# A nanobody against a Gimesia carboxypeptidase regulatory-like domain

The target is a carboxypeptidase regulatory-like domain-containing protein from Gimesia, or possibly one domain of it. The site lies mostly on β-strands, where leucine and tyrosine side chains sit among charged ones, and extends into nearby loops.

Target sequence: MIRSGLFIGLLSLVLSGCGTQLGDEPSRRVVQGTVIYEEAPITDGLIRFTPLGEQGGPASSAYIKNGTFIIDHKGGVPLGKHRVQVEAYRPVDKKVEDSPMDDGPSTEQYLPDEWNSASTLEIQIEAGQEPHKHEFNLKK

Starting nanobody: QVQLQESGGGLVQPGGSLRLSCAASGTIGSSHPMGWYRQAPGKERELVASIFRSIVLSYAESVEGRFTISRDNVKNTLYLQMNSLKPEDTAMYYCRDLRTDSWGQGTQVTVSS

Computed backbone of the complex, before any changes:
């Protein structure tokens, strides 16, 4: 016996001043994948996931390198539905003499607006222990 | 090859501020994704902040709200403004070009009372 109601209260909380909340964290999931435009990998780009739910949350962004990306900081992307925006860049011929502080070659963004400023692309991020893998196939 | 050189580290008291700079030479331009990393004694190197063009990609949770990454495309220089410094921020700080995987030499930040 002795104090059944009492022991339940104590039991449930001995998280004990550690401040750890096991299993209660608003969940995130590592997201990784590929991004292809017109059957070619995007060599140099940006992908952004913006939450669409009422709770909102911060956007998650990653550099696309050689057609792949990963978002794994802070445990990844918040769960839920996200708007997806993609930008891709390619070198242009150098006429950058008027920018002496920028020694790198110039680049241009080449994806149509429907993949970035006007994007309606969406993805649902579900709970899981393994990375969420996705292949984005973008067309003109 | 990209060459990166950090500066601006030093000894500062808790609550103080520092501004780190990373001067780049070679082909990094405004188009390269860049990051600040740090390594405290006995710990693994961790990402502190990253930026691509004018868009901040990430901040470590421990520095969010206190640190600001930025870049000056005219000077080809990456910055980390560090406010409200804590002893836990003591580390060697490195800049990194994320496209080429080039690293700077590092600059020491020590926050001590």
């Amino acid at each position: 016996m002795i104090r059944s109601g009492l022991f339940i209260g104590l039991l449930s909380l001995v998280l004990s001043g550690c401040g750890t909340q096991l299993g209660d964290e608003p969940s995130r999931r590592v997201v990784q994948g590929t991004v292809i435009y017109e059957e070619a990998p995007i060599t140099d780009g940006l992908i952004r996931f913006t939450p669409l739910g009422e709770q909102g949350g911060p956007a998650s962004s990653a550099y696309i390198k050689n057609g792949t990306f990963i978002i794994d900081h802070k445990g990844g992307v918040p769960l839920g539905k996200h708007r997806v925006q993609v930008e891709a860049y390619r070198p242009v011929d150098k006429k950058v003499e008027d920018s002496p502080m920028d020694d790198g070659p110039s680049t241009e963004q080449y994806l149509p607006d429907e993949w970035n400023s006007a994007s309606t692309l969406e993805i649902q991020i579900e709970a899981g222990q393994e990375p969420h893998k996705h292949e984005f196939n973008l067309k003109k | 090859q990209v060459q990166l050189q950090e500066s601006g580290g030093g000894l500062v008291q808790p609550g103080g501020s520092l501004r780190l700079s990373c001067a780049a030479s070679g082909t990094i331009g405004s188009s390269h994704p860049m990051g600040w990393y740090r390594q405290a004694p006995g710990k693994e190197r961790e990402l502190v902040a990253s930026i691509f063009r004018s868009i901040v990609l990430s901040y470590a949770e421990s520095v969010e709200g206190r640190f600001t990454i930025s870049r000056d495309n005219v000077k080809n220089t990456l910055y980390l403004q560090m406010n409200s410094l804590k002893p836990e921020d003591t580390a060697m700080y490195y800049c990194r070009d994320l496209r080429t995987d080039s690293w700077g030499q590092g600059t020491q930040v020590t926050v001590s009372s």

Residues are numbered sequentially along each chain, not by an antibody scheme. All structures and binding effects here come from computed models of the complex, not from measurement.

At the outset, the binder's CDR1 loop rests on target Pro105 and Tyr63, and CDR2 covers target Leu46, Tyr63 and Tyr89. CDR3 forms salt bridges with target Asp44 and Lys65, while framework Glu64 pairs with target Lys74.

## The rim of the interface

Ser31→Leu/Ser58→Gly leaves the binder's predicted hold on the target tighter than at the start. In CDR1, leucine only grazes target Pro105 and Thr107, as serine does, and in CDR2, glycine gives up most of the packing against target His73. These contacts do not explain the gain, and neither mutation can be credited alone. Both are carried forward as the running best.

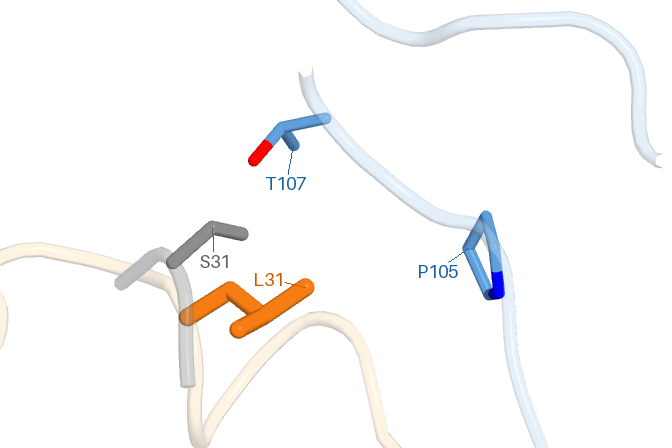
Ser31→Leu beside target Pro105 and Thr107, with the old side chain gray, the new one orange and target residues blue. Only one of the repeated predictions is pictured each time, with dashes for its possible hydrogen bonds; the discussion ignores those that don't recur across predictions.

The predicted effect of Asp101→Gln on binding is unfavorable. The CDR3 aspartate forms a salt bridge with target Lys65, which neutral glutamine scarcely reaches, and binder Leu98 loses its backbone hydrogen bond to that lysine. New contacts elsewhere apparently cannot replace the charge pair, so Asp101 stays.

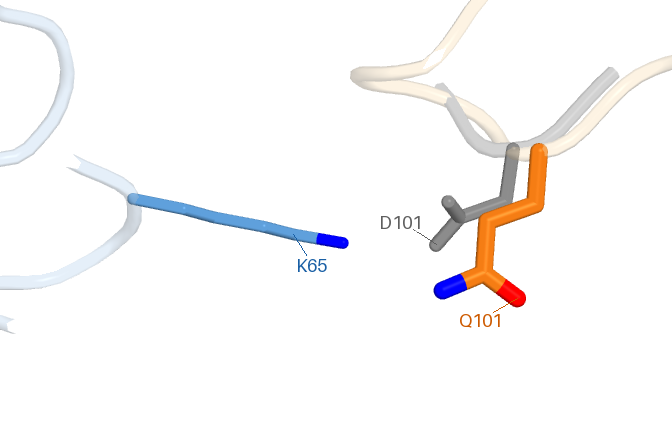
Asp101→Gln beside target Lys65.

## CDR2 and the hydrophobic patch

Bearing Phe52→Ile, the binder is expected to bind less strongly. Isoleucine meets the same target residues as the CDR2 phenylalanine, Leu46, Tyr63 and Tyr89, but the binder shifts position. A flat ring probably fits among the tyrosines better than a branched chain.

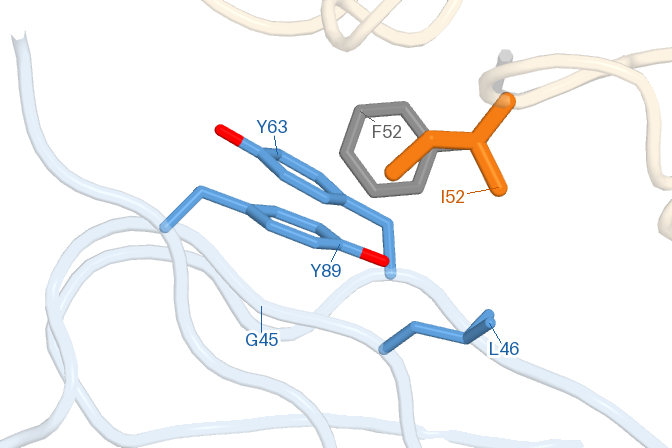
Phe52→Ile among target Gly45, Leu46, Tyr63 and Tyr89.

Phe52→Trp leaves the modelled hold much looser than that of the running best. Tryptophan keeps phenylalanine's partners and spreads onto target Asp44 and Gly45. More contact need not mean a better fit, and the larger ring may crowd the patch.

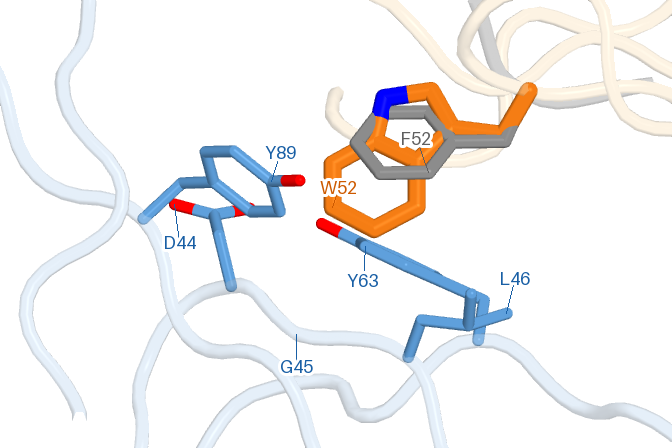
Phe52→Trp near target Asp44, Leu46, Tyr63 and Tyr89, with the old binder laid onto the new pose.

For Pro33→Thr/Leu57→Tyr, the computed effect is strongly unfavorable. In the running best, CDR1 Pro33 lies against target Tyr63, and CDR2 Leu57 against target Ser61 and Ala62. The mutant cannot be placed reliably, so its contacts are unknown. Losing proline's rigidity or adding tyrosine's bulk could each contribute.

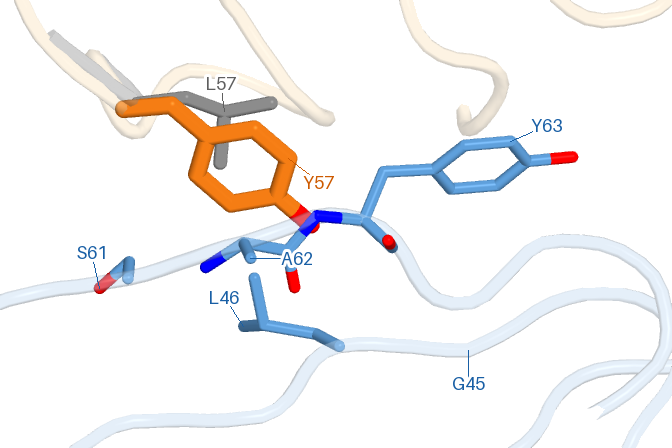
Leu57→Tyr, overlaid on the earlier pose, near target Leu46, Ser61, Ala62 and Tyr63.

With Phe52→Lys, the binder is predicted to bind far less strongly, and no dependable arrangement emerges. Lysine would bring a charge to where the ring meets target Leu46 and the tyrosines, and stripping water from that charge is probably costly.

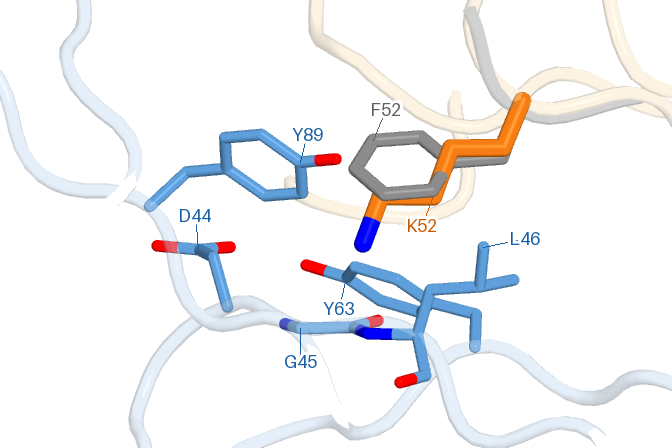
Phe52→Lys, overlaid on the earlier pose, near target Asp44, Leu46, Tyr63 and Tyr89.

Leu57→Phe greatly loosens the predicted hold. The new ring retains target Ser61 and Ala62 and reaches target Leu46, while binder Phe52 loses its own packing there. Although other contacts form, the added bulk may unseat Phe52. The running best still carries only Leu31 and Gly58 as changes.

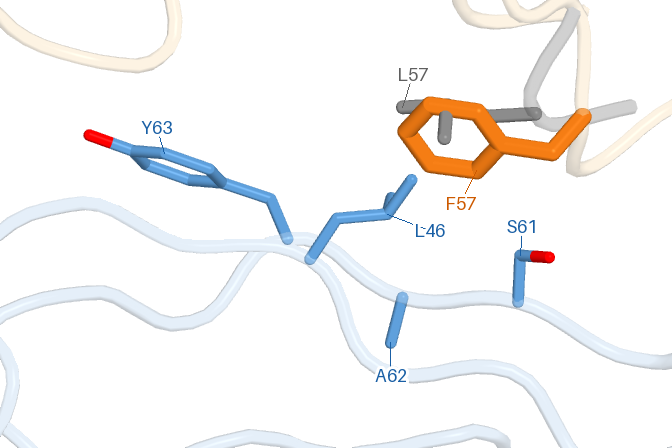
Leu57→Phe beside target Leu46, Ser61, Ala62 and Tyr63.

## Around target Arg48 and Ser61

The computed effect of Ile55→Asp on binding is favorable. The CDR2 isoleucine merely brushes target Leu46, Arg48 and Ser61, whereas aspartate settles against Leu46 and forms a salt bridge with Arg48. Binder Phe52 also gains target Gly45, and binder Arg99 gains a backbone hydrogen bond to target Lys65. Together these seem to outweigh any repulsion from nearby target Glu87. Asp55 joins the running best.

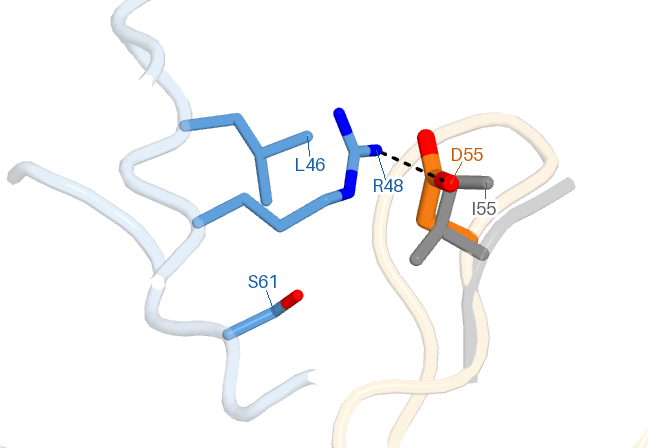
Ile55→Asp beside target Leu46, Arg48 and Ser61.

Carrying Leu57→Asn, the binder is expected to bind much more weakly. Leucine now makes only glancing contact with target Leu46, Ser61, Ala62, Tyr63 and His73, yet the mutant has no trustworthy placement. Such light contacts hardly explain the loss, though leucine may shelter the hydrophobic patch in a way a polar amide cannot.

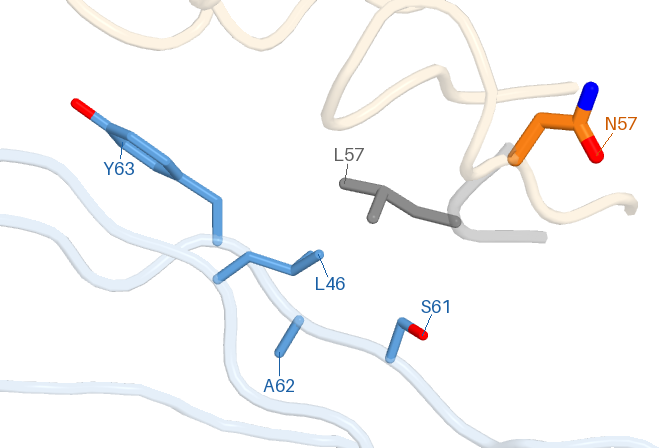
Leu57→Asn, overlaid on the earlier pose, near target Leu46, Ser61, Ala62 and Tyr63.

## The loops over target Tyr63 and Tyr89

Leu31→Tyr/Pro33→Ile leaves the modelled hold far looser. In the running best, binder Leu31 now nestles against target Asp44, Tyr89, Pro91 and Thr107, while binder Pro33 still meets target Tyr63. The mutant's position is uncertain. Either larger side chain might disturb the fit of CDR1.

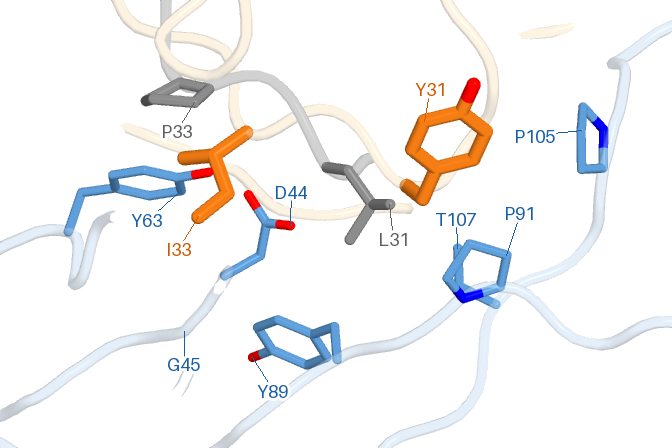
Leu31→Tyr/Pro33→Ile near target Asp44, Tyr63, Tyr89, Pro91 and Thr107.

The predicted effect of Phe52→Tyr/Tyr59→Lys, both in CDR2, is unfavorable. Tyr52 keeps the target tyrosines and hydrogen-bonds to target Asp44, but no longer packs against target Gly45 and Leu46. Lys59 loses a backbone hydrogen bond to target His73 and only skims that residue and target Lys74. Binder Asp55 gains a hydrogen bond to target Ser61, but CDR1 sheds contacts. The cost cannot be assigned to either mutation.

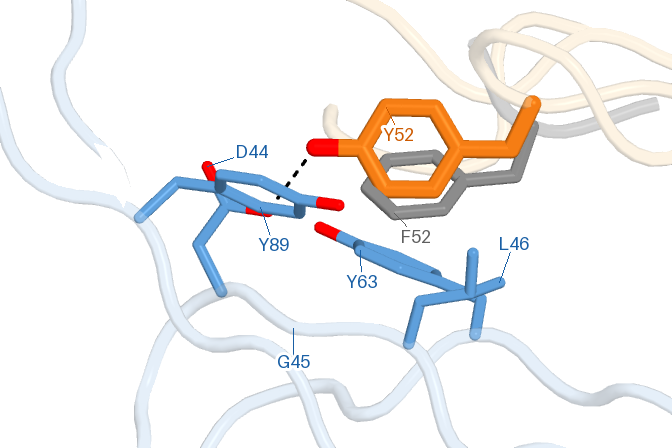
Phe52→Tyr among target Asp44, Gly45, Leu46, Tyr63 and Tyr89.

Bearing Phe52→Met, the binder is modelled as binding far less strongly, without a well-defined position. Methionine is hydrophobic but flexible, which suggests that the surface formed by target Gly45, Leu46, Tyr63 and Tyr89 needs phenylalanine's shape as well as its nonpolar character.

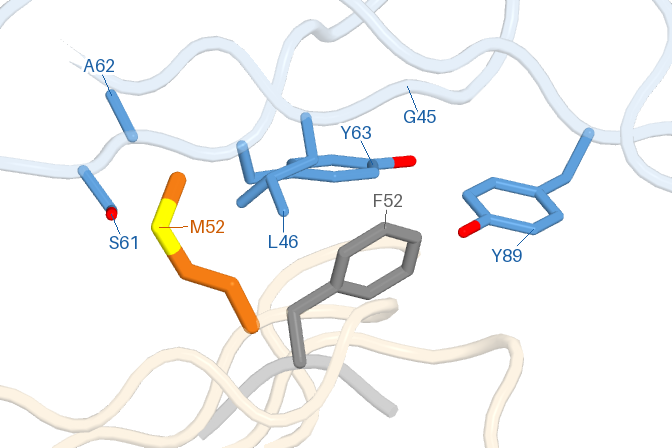
Phe52→Met, overlaid on the earlier pose, near target Gly45, Leu46, Tyr63 and Tyr89.

Pro33→Trp/Asp55→Val makes the predicted hold much looser. The new contacts cannot be read with confidence. Tryptophan may be too large for proline's place on target Tyr63, and valine cannot form a salt bridge with target Arg48, but their effects are not separated.

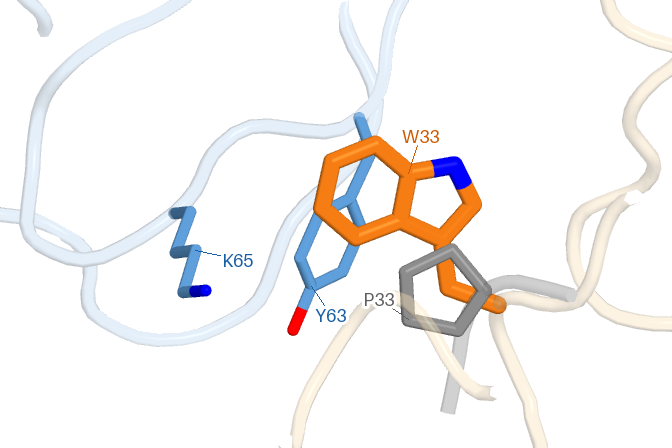
Pro33→Trp beside target Tyr63 and Lys65.

For Leu31→Lys/Phe52→Asp, the computed effect is again strongly unfavorable, and no reliable complex results. Both original side chains lie against target Tyr89, so replacing them with charges plausibly breaks up the nonpolar packing around it.

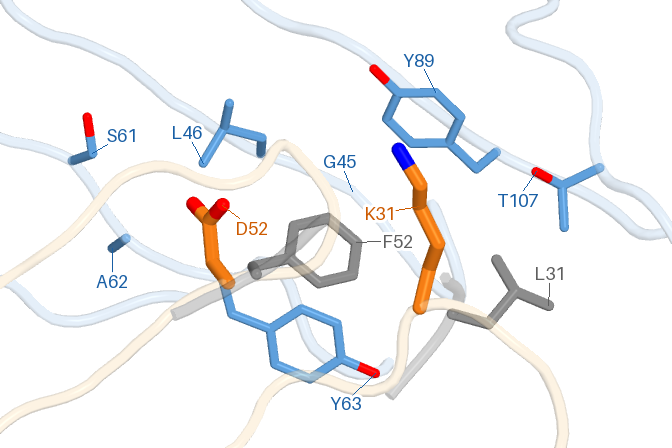
Leu31→Lys/Phe52→Asp, overlaid on the earlier pose, near target Leu46, Tyr63, Tyr89 and Thr107.

With Leu31→Tyr/Arg99→Tyr, the binder is expected to bind far more weakly, and its placement is unresolved. Tyrosine cannot reproduce the salt bridge from CDR3 Arg99 to target Asp44. Tyr31 might also crowd CDR1, though it is never tested alone. None of these mutations is kept.

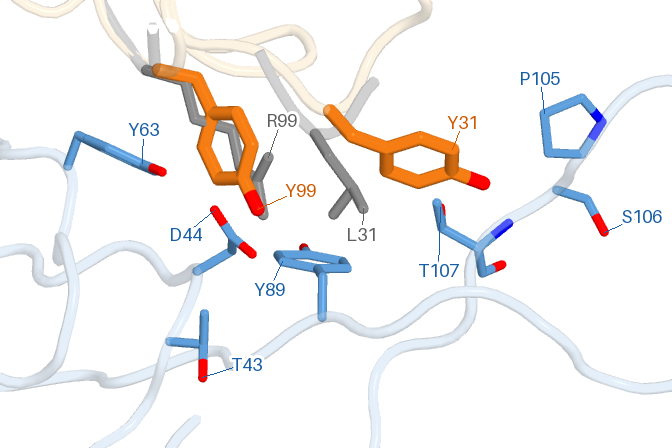
Leu31→Tyr/Arg99→Tyr, overlaid on the earlier pose, near target Asp44, Tyr63, Tyr89 and Thr107.

## The flanks of the patch

Ser30→Gly leaves the predicted hold about as it was. The CDR1 serine hydrogen-bonds to target Thr107, which glycine hardly touches. That bond seems to add little, perhaps because water can replace it. The running best retains Ser30.

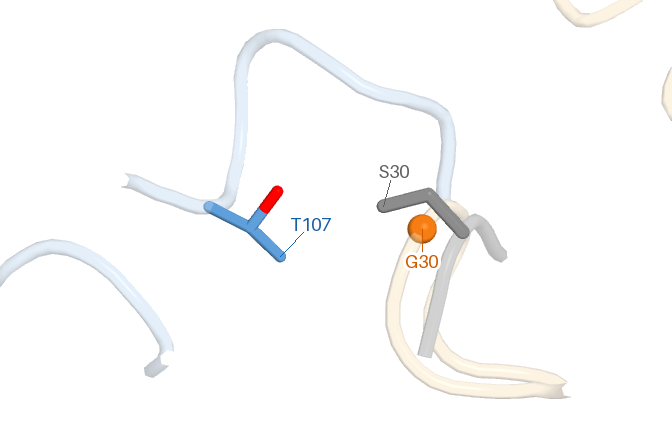
Ser30→Gly beside target Thr107.

The modelled effect of Leu57→Gly is highly unfavorable. Removing the side chain beside target Ser61 and Ala62 leaves no credible binding position. Since phenylalanine and asparagine also fare badly, a medium-sized aliphatic residue may be needed to support the shape of CDR2.

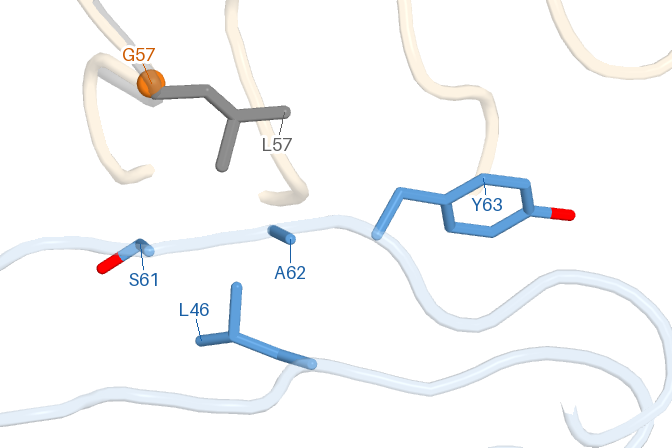
Leu57→Gly, overlaid on the earlier pose, near target Leu46, Ser61, Ala62 and Tyr63.

Bearing Asp55→Trp/Leu98→Ile, the binder is predicted to bind less strongly. Trp55 lies against target Leu46 and Tyr89 but forfeits the salt bridge to target Arg48. In CDR3, Ile98 makes a backbone hydrogen bond to target Lys65, which leucine only grazes, while CDR1 loses contacts with target Thr107 and Asp44. The missing charge pair is a plausible cause, though not an isolated one, and neither mutation is kept.

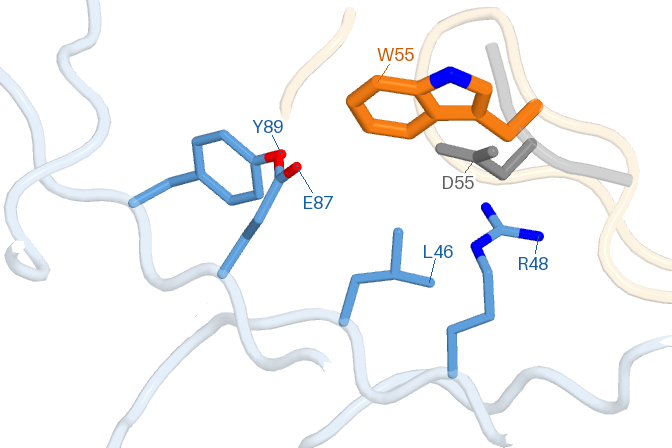
Asp55→Trp among target Leu46, Arg48, Glu87 and Tyr89.

## The whole interface

The best design combines Ser31→Leu/Ile55→Asp/Ser58→Gly. Its interface is modelled with confidence, and its predicted binding is far better than that of the starting nanobody.

Final sequence: QVQLQESGGGLVQPGGSLRLSCAASGTIGSLHPMGWYRQAPGKERELVASIFRSDVLGYAESVEGRFTISRDNVKNTLYLQMNSLKPEDTAMYYCRDLRTDSWGQGTQVTVSS

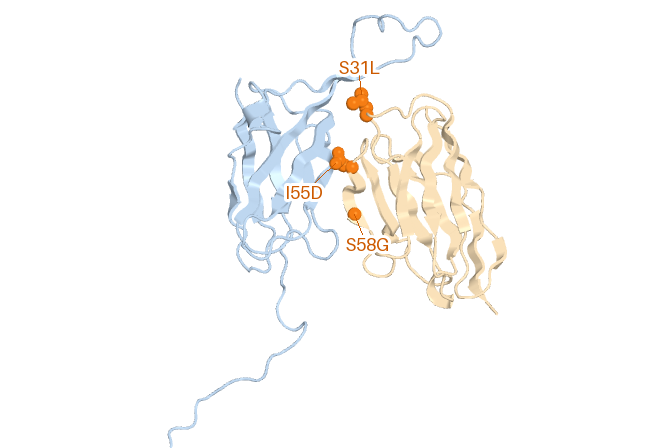
The final complex, with the target pale blue, the binder pale orange and side chains that differ from the start as orange spheres.

The predictions favor a closely fitted nonpolar center. Binder Phe52 covers target Leu46, Tyr63 and Tyr89, and outperforms larger, aliphatic and charged replacements. Binder Leu57 matters despite its light contacts. Leu31 and Pro33 complete the binder's packing, although the evidence for them comes only from paired mutations.

Around this center, the models favor complementary charges: acidic side chains at binder positions 55 and 101 for target Arg48 and Lys65, and probably arginine at 99 for target Asp44. Binder Glu64 pairs with target Lys74, and binder Arg53 meets target Tyr89 and Thr107, but neither is tested. The hydroxyl of binder Ser30 appears dispensable. The predictions argue against giving up the salt bridges, placing polar groups in the center, or enlarging binder positions 52 and 57 merely to touch more of the target.